Scientist: The target is bacterial FabZ, the 3-hydroxyacyl-[acyl-carrier-protein] dehydratase of fatty acid synthesis. The site is a patch of strands and neighboring loops, faced by a helical minibinder of 92 residues.

The target sequence is: MSEDTSPLLEADHDTIRKILPHRYPFLMIDKVRDIVPGQSAVGIKNVTVNEPHFQGHFPGHPVMPGVLMIEAMAQTGAVLIGASRGIETELMIYFTTVDKAKFRRPVVPGDVLELHVTVKRAGSRIGKFEGRAMVNGEVAAEAEFSAMVQLPKEPQAEG

The binder starts as: SNKEFKKWLETLKENVDLAQYQIKAVVEIYSAARAGEDIVEDFSALFESFDEEQIDKYMEVLRKAIKEVDPKQKVLRKFLEIQLRVLEEIKQ

Computed backbone of the complex, before any changes:
Amino acid sequence: MSEDTSPLLEADHDTIRKILPHRYPFLMIDKVRDIVPGQSAVGIKNVTVNEPHFQGHFPGHPVMPGVLMIEAMAQTGAVLIGASRGIETELMIYFTTVDKAKFRRPVVPGDVLELHVTVKRAGSRIGKFEGRAMVNGEVAAEAEFSAMVQLPKEPQAEG
Amino acid sequence: SNKEFKKWLETLKENVDLAQYQIKAVVEIYSAARAGEDIVEDFSALFESFDEEQIDKYMEVLRKAIKEVDPKQKVLRKFLEIQLRVLEEIKQ
């Protein structure tokens, strides 16, 4: 049965897996809430001691790598785009830029990370976003980023 | 045609310091243009991350290409002109 392509206002894990190609251990968000179509969304990541990067970052002193917070923001942005457009197939996402990144406090196992993402500009292929990662009302990281979004299996256009 | 687009793209790559995925983004936006899609916001998003040197050199390549492009290549001409217009708006 064909599904309605109306925008989604939230995305649970099953919906995220439909929109994102990312899987364990590189799927960085558990759900997305407060989707304002084409404008903003909040991704949620429960930071746990069991994540594989904590084995190496750092032994005996687990701290979430700052670059993975940027990745989580981008995954949230992709879900925002997919949910806003009613996309039911995986979006391939490629960073073109990451700008103005700042890391303001460590994020550790037990934190609940909120990825607040806002669309600055978006066309059909490229989007520019602002992101803030928050824990308990404090900014842990912030950045601007742009990404190319490509539907899987879409053939390359030729003349 | 793809041949003239590819020639322009090679000139762009030779004269502007662009990251791999910025170049790929230009290719994908051209595909959107050929499909009749509106590409203004795609270029707005792409160019907003450019530094001043990238903008200046990109505009120079565009101005030359617009003068030289075959008038029969209407899609390519419009594609080039839209880019220049967006860059002009960003620079002011």

How do they meet?

Colleague: Every structure and binding outcome we discuss is a model's output, not a measurement. The binder's second helix lies against target Y94, T96, R125, M148 and Q150. Its third helix follows the target's basic stretch from K120 to K128 and reaches T97. Each design is compared with the parent sequence, meaning the best one so far.

Scientist: Is it correct to say that E37→Q outperforms the parent sequence?

Colleague: No, predicted binding is on par, so E37 stays. This binder loop residue forms a salt bridge with target R125 and a hydrogen bond with S124. Glutamine hydrogen-bonds to R125 and still touches S124, which suggests that a neutral polar group can stand in for the charge.

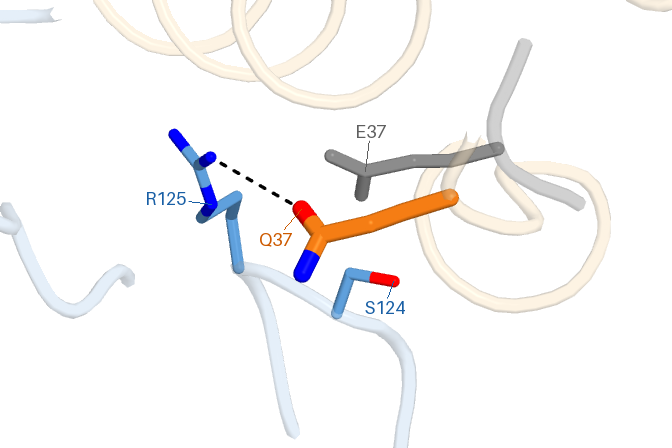
Binder E37→Q beside target S124 and R125, with the old side chain gray, the new one orange and target residues blue. These views use one predicted model apiece and draw its polar contacts as dashes; some don't hold up in repeat predictions, and the text doesn't count them.

Scientist: Does K24→H + E48→D impair binding?

Colleague: No, modelled binding is left intact, and the parent sequence stays. On helix 2, histidine gives up most of the lysine's contact with target M148. On helix 3, the shorter aspartate trades salt bridges with target K120 and R121 for one with K128. This basic patch seems to offer an acid several partners.

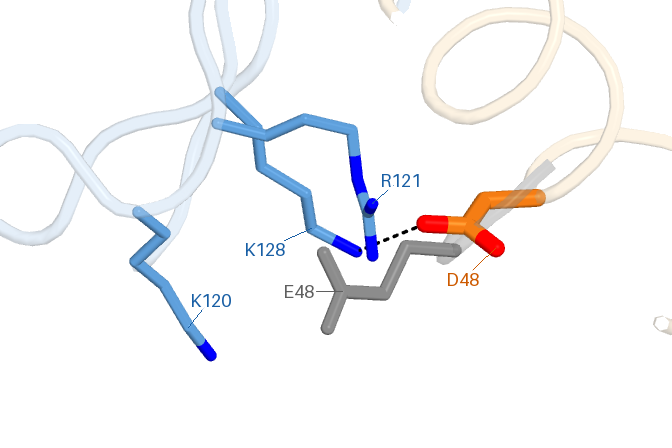
Binder E48→D with target K120, R121 and K128.

Scientist: Does Y21→N + E28→V hurt binding?

Colleague: No, it is predicted to help, and both helix 2 mutations enter the parent sequence. The tyrosine rests on target Y94 and T96, whereas asparagine hydrogen-bonds to the backbone of F95 and touches T96 and M148. An amide suits the exposed backbone of a strand. Valine gives up the glutamate's contact with target M148 and hydrogen bond to Q150, and leans on R125. Either mutation, or both, could supply the gain.

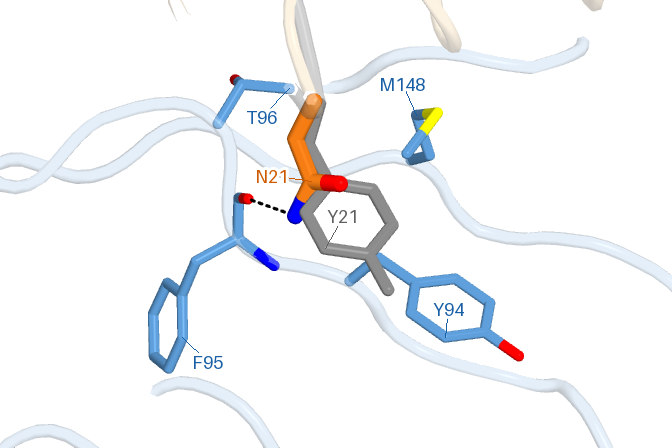
Binder Y21→N with target Y94, F95, T96 and M148.

Scientist: Relative to that parent sequence, is S49→N a tighter or a looser binder?

Colleague: Looser, by prediction, so serine stays. From helix 3, both side chains hydrogen-bond to target T97, D99 and K128 and sit against T97. The contacts don't explain the loss, though the larger asparagine may fit less comfortably.

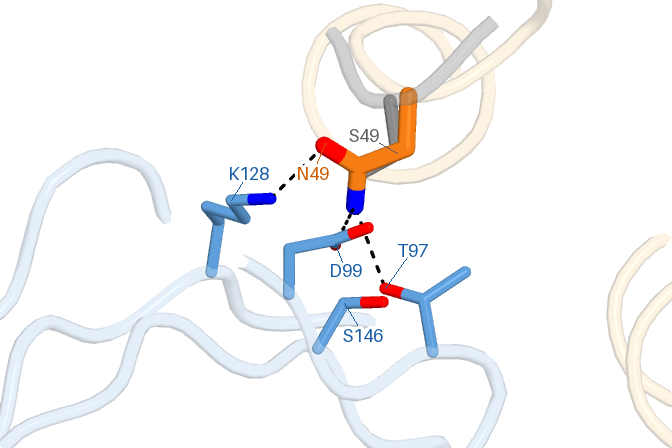
Binder S49→N with target T97, D99, K128 and S146.

Scientist: Is A32→N + S49→Y harmful or helpful?

Colleague: Very harmful, the predictions suggest, and neither is kept. In the parent sequence, A32 on helix 2 lies against target R125, while S49 bonds to target T97, D99 and K128. The variant has no reliable placement on the target, so its contacts are unknown. Both mutations enlarge small interface residues, making crowding at either a plausible cause.

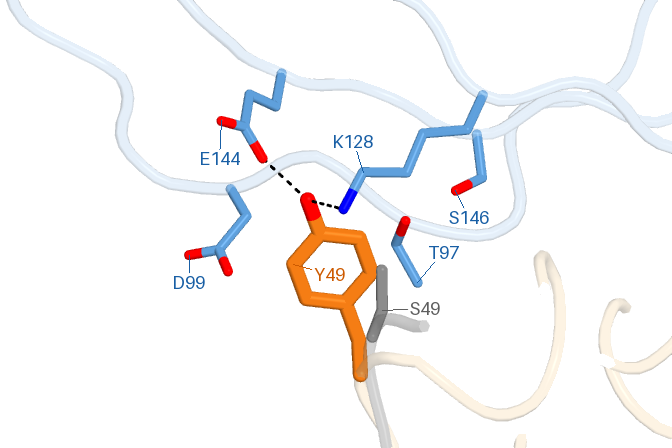
Binder S49→Y with target T97, D99, K128, E144 and S146.

Scientist: Is it correct to say that W8→F + A45→I outperforms the parent sequence?

Colleague: Yes, predicted binding is far better, and both are carried forward. On helix 3, alanine touches target R121, I126 and G127, and isoleucine extends that to A122 and K128. Its larger hydrophobic side chain probably fills space between I126 and the long stems of the basic residues. Other contacts shift too: binder K24 gains target Y94, while binder D42 loses its packing against R125 and I126. Position 8, on helix 1, has no lasting target contact with either ring. That makes isoleucine the likelier cause, although this design doesn't separate them.

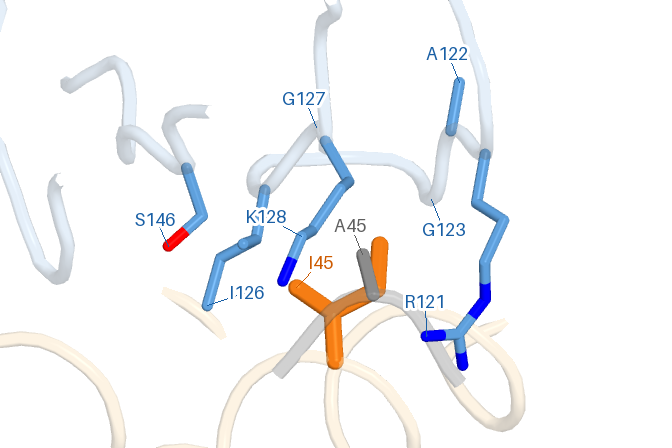
Binder A45→I with target R121, A122, I126, G127 and K128.

Scientist: Does V28→L impair binding?

Colleague: No, computed binding is about the same, and valine stays. Valine now touches target R125 and Q150. Leucine keeps both and reaches M148, but binder A25 loses its own contact with M148. The extra carbon may mostly redistribute the packing.

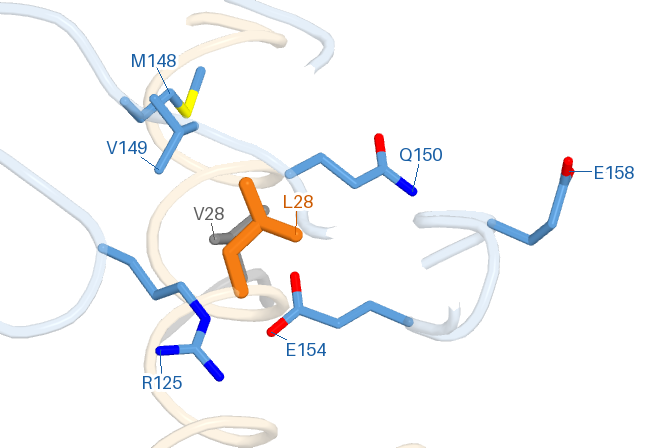
Binder V28→L with target R125, M148 and Q150.

Scientist: Does I45→V + L46→A hurt binding?

Colleague: Yes, it hurts predicted binding, so neither is kept. Valine retains target R121, I126 and K128 but no longer reaches A122 or G127. Next door on helix 3, position 46 only grazes target I126 with either side chain. Binder E41 also loses contact with target A122 and G123. A less well filled interface could explain this, as could poorer packing within the binder without its leucine.

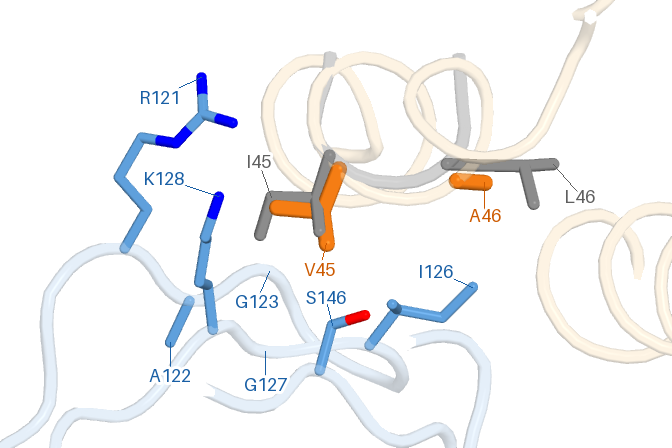
Binder I45→V + L46→A with target R121, A122, I126, G127 and K128.

Scientist: Does A25→G + E48→R give a tighter or a looser binder?

Colleague: A looser one in the model, so the parent sequence stands. On helix 2, glycine loses most of the alanine's contact with target M148, and it generally destabilizes helices. Binder E48 forms salt bridges with target R121 and K128, whereas arginine puts a positive charge beside R121. Both changes look unfavorable, and their shares are unknown.

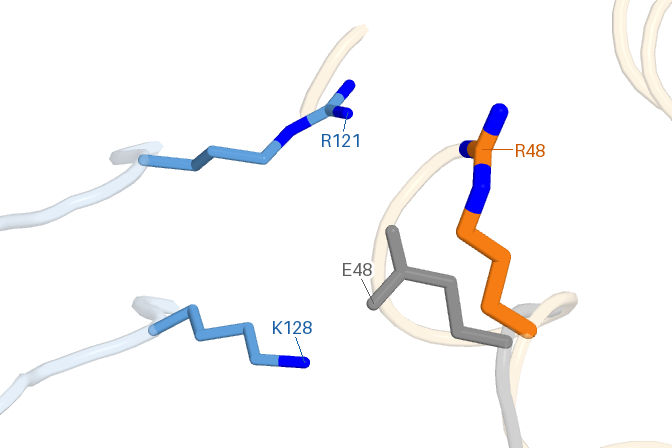
Binder E48→R with target R121 and K128.

Scientist: Is I29→L harmful or helpful?

Colleague: Helpful, according to the prediction, and it joins the parent sequence. This helix 2 position switches its contact from target I126 to R125. Binder D42 and L46 now settle against I126, and binder V28 reaches M148, although a few contacts disappear, including that of binder N21 with M148. The two side chains are the same size, so the gain probably reflects shape or leucine's greater preference for helices.

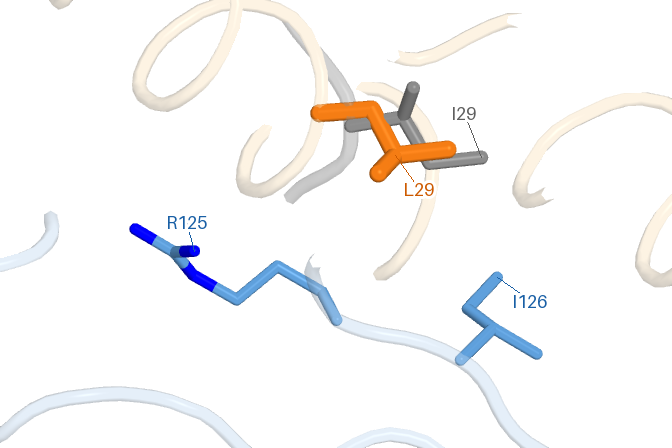
Binder I29→L with target R125 and I126.

Scientist: Would it be correct to say that L9→I + S44→R outperforms this parent sequence?

Colleague: No, expected binding is on par, and neither is adopted. Position 9, on helix 1, makes no persistent target contact either way. On helix 3, serine hydrogen-bonds to target R121, while arginine only brushes it. That bond appears dispensable here.

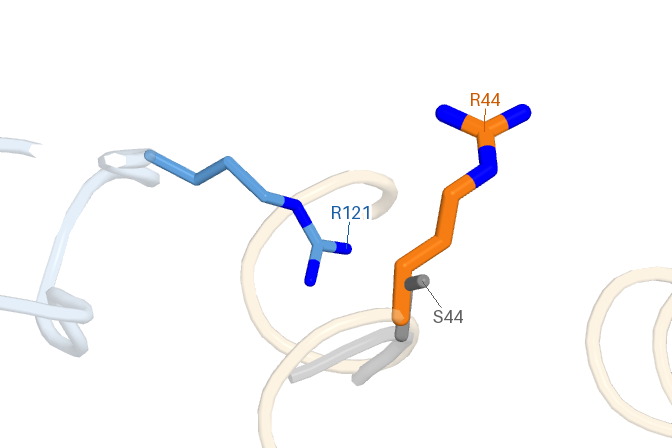
Binder S44→R with target R121.

Scientist: Does L9→Y impair binding?

Colleague: No, predicted binding is essentially unchanged, and leucine stays. Neither residue engages the target steadily, which probably explains why the aromatic ring makes little difference.

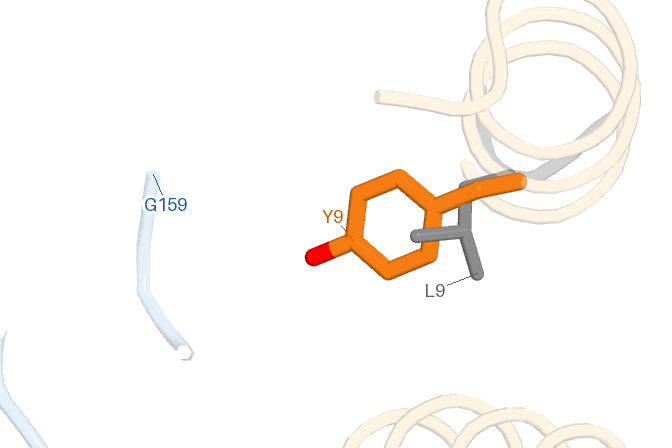
Binder L9→Y with target G159.

Scientist: Does A32→L + D42→F hurt binding?

Colleague: Yes, modelled binding suffers greatly, and both are dropped. Binder D42, on helix 3, nestles against the target loop around G123 and hydrogen-bonds to the backbone of S124, R125 and I126. Phenylalanine cannot make those bonds, and leucine adds bulk where binder A32 meets target R125. Either could be responsible, but this is inference from the parent structure, because the variant cannot be placed with confidence.

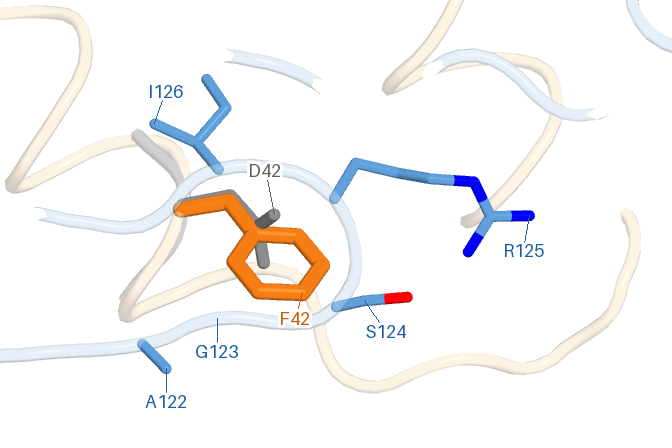
Binder D42→F, laid onto the parent sequence's pose, with target A122, G123, S124, R125 and I126.

Scientist: Is the L9→T + A25→V design a tighter or a looser binder?

Colleague: It is predicted to be looser and is set aside. Position 9 still has no steady target contact, and valine touches target M148 just as alanine does. Binder L46 loses its contact with target I126, but otherwise the contacts explain little. Both new residues branch close to the backbone, which may suit their helices poorly.

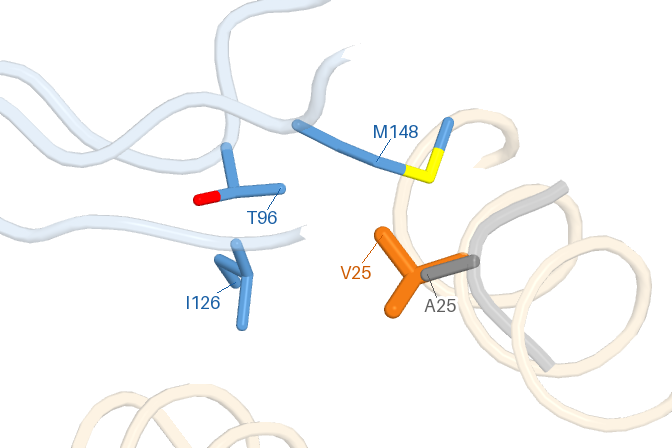
Binder A25→V with target T96, I126 and M148.

Scientist: Is A32→L + I45→V harmful or helpful?

Colleague: Strongly harmful in the prediction, so neither is kept. Leucine keeps the alanine's contact with target R125, but binder V28 and L29 both lose theirs, as though the bulkier residue displaces the arginine. Valine at 45 loses target A122 and picks up K128, and binder S44 loses its hydrogen bond to R121. The damage cannot be assigned to one mutation.

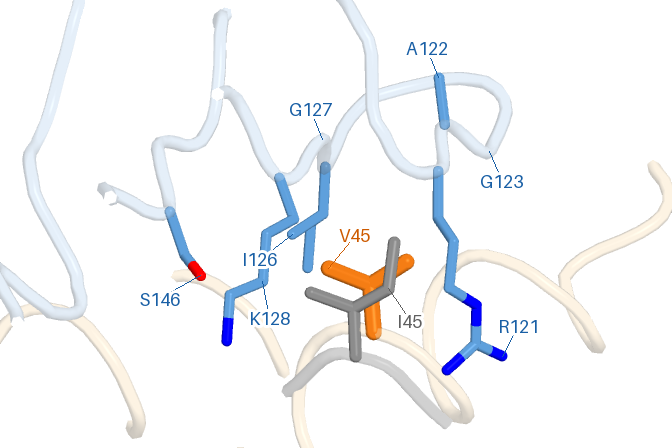
Binder I45→V with target R121, A122, I126, G127 and K128.

Scientist: Which design is best overall?

Colleague: The one carrying W8→F + Y21→N + E28→V + I29→L + A45→I, which is predicted to bind far better than the start and has a confidently modelled interface.

Its sequence is: SNKEFKKFLETLKENVDLAQNQIKAVVVLYSAARAGEDIVEDFSILFESFDEEQIDKYMEVLRKAIKEVDPKQKVLRKFLEIQLRVLEEIKQ

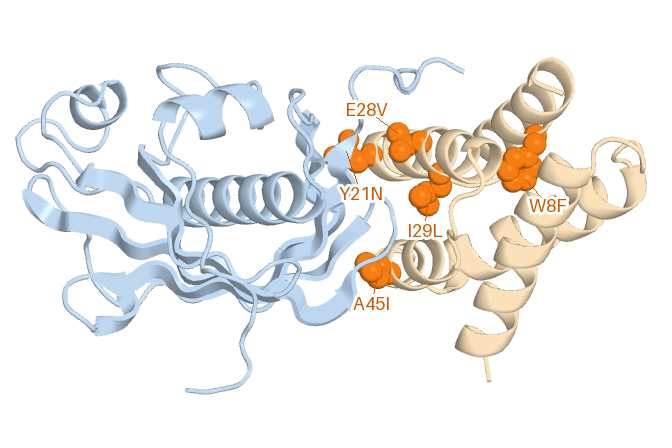
The whole final complex, with the target pale blue, the binder pale orange and side chains that differ from the start as orange spheres.

Scientist: What does this target want from a binder?

Colleague: On helix 3, the predictions favor hydrophobic bulk flanked by acids. Isoleucine at 45 lies among target R121, A122, I126 and G127, aspartate at 42 holds the backbone from S124 to I126, and an acid at 48 pairs with the basic patch. Position 49 prefers serine to the larger asparagine.

On helix 2, they favor asparagine at 21 against the backbone of target F95, together with valine or leucine at 28 and leucine at 29 against target R125. Alanine suits 25, beside target M148, and 32, beside R125. Binder positions 9, 24, 37 and 44 allow some variation.

The predictions argue against enlarging 32 or 49, shrinking 45 and 46, replacing alanine at 25, or placing an aromatic ring at 42 or a positive charge at 48. Most of those warnings come from paired mutations, so each is less certain on its own.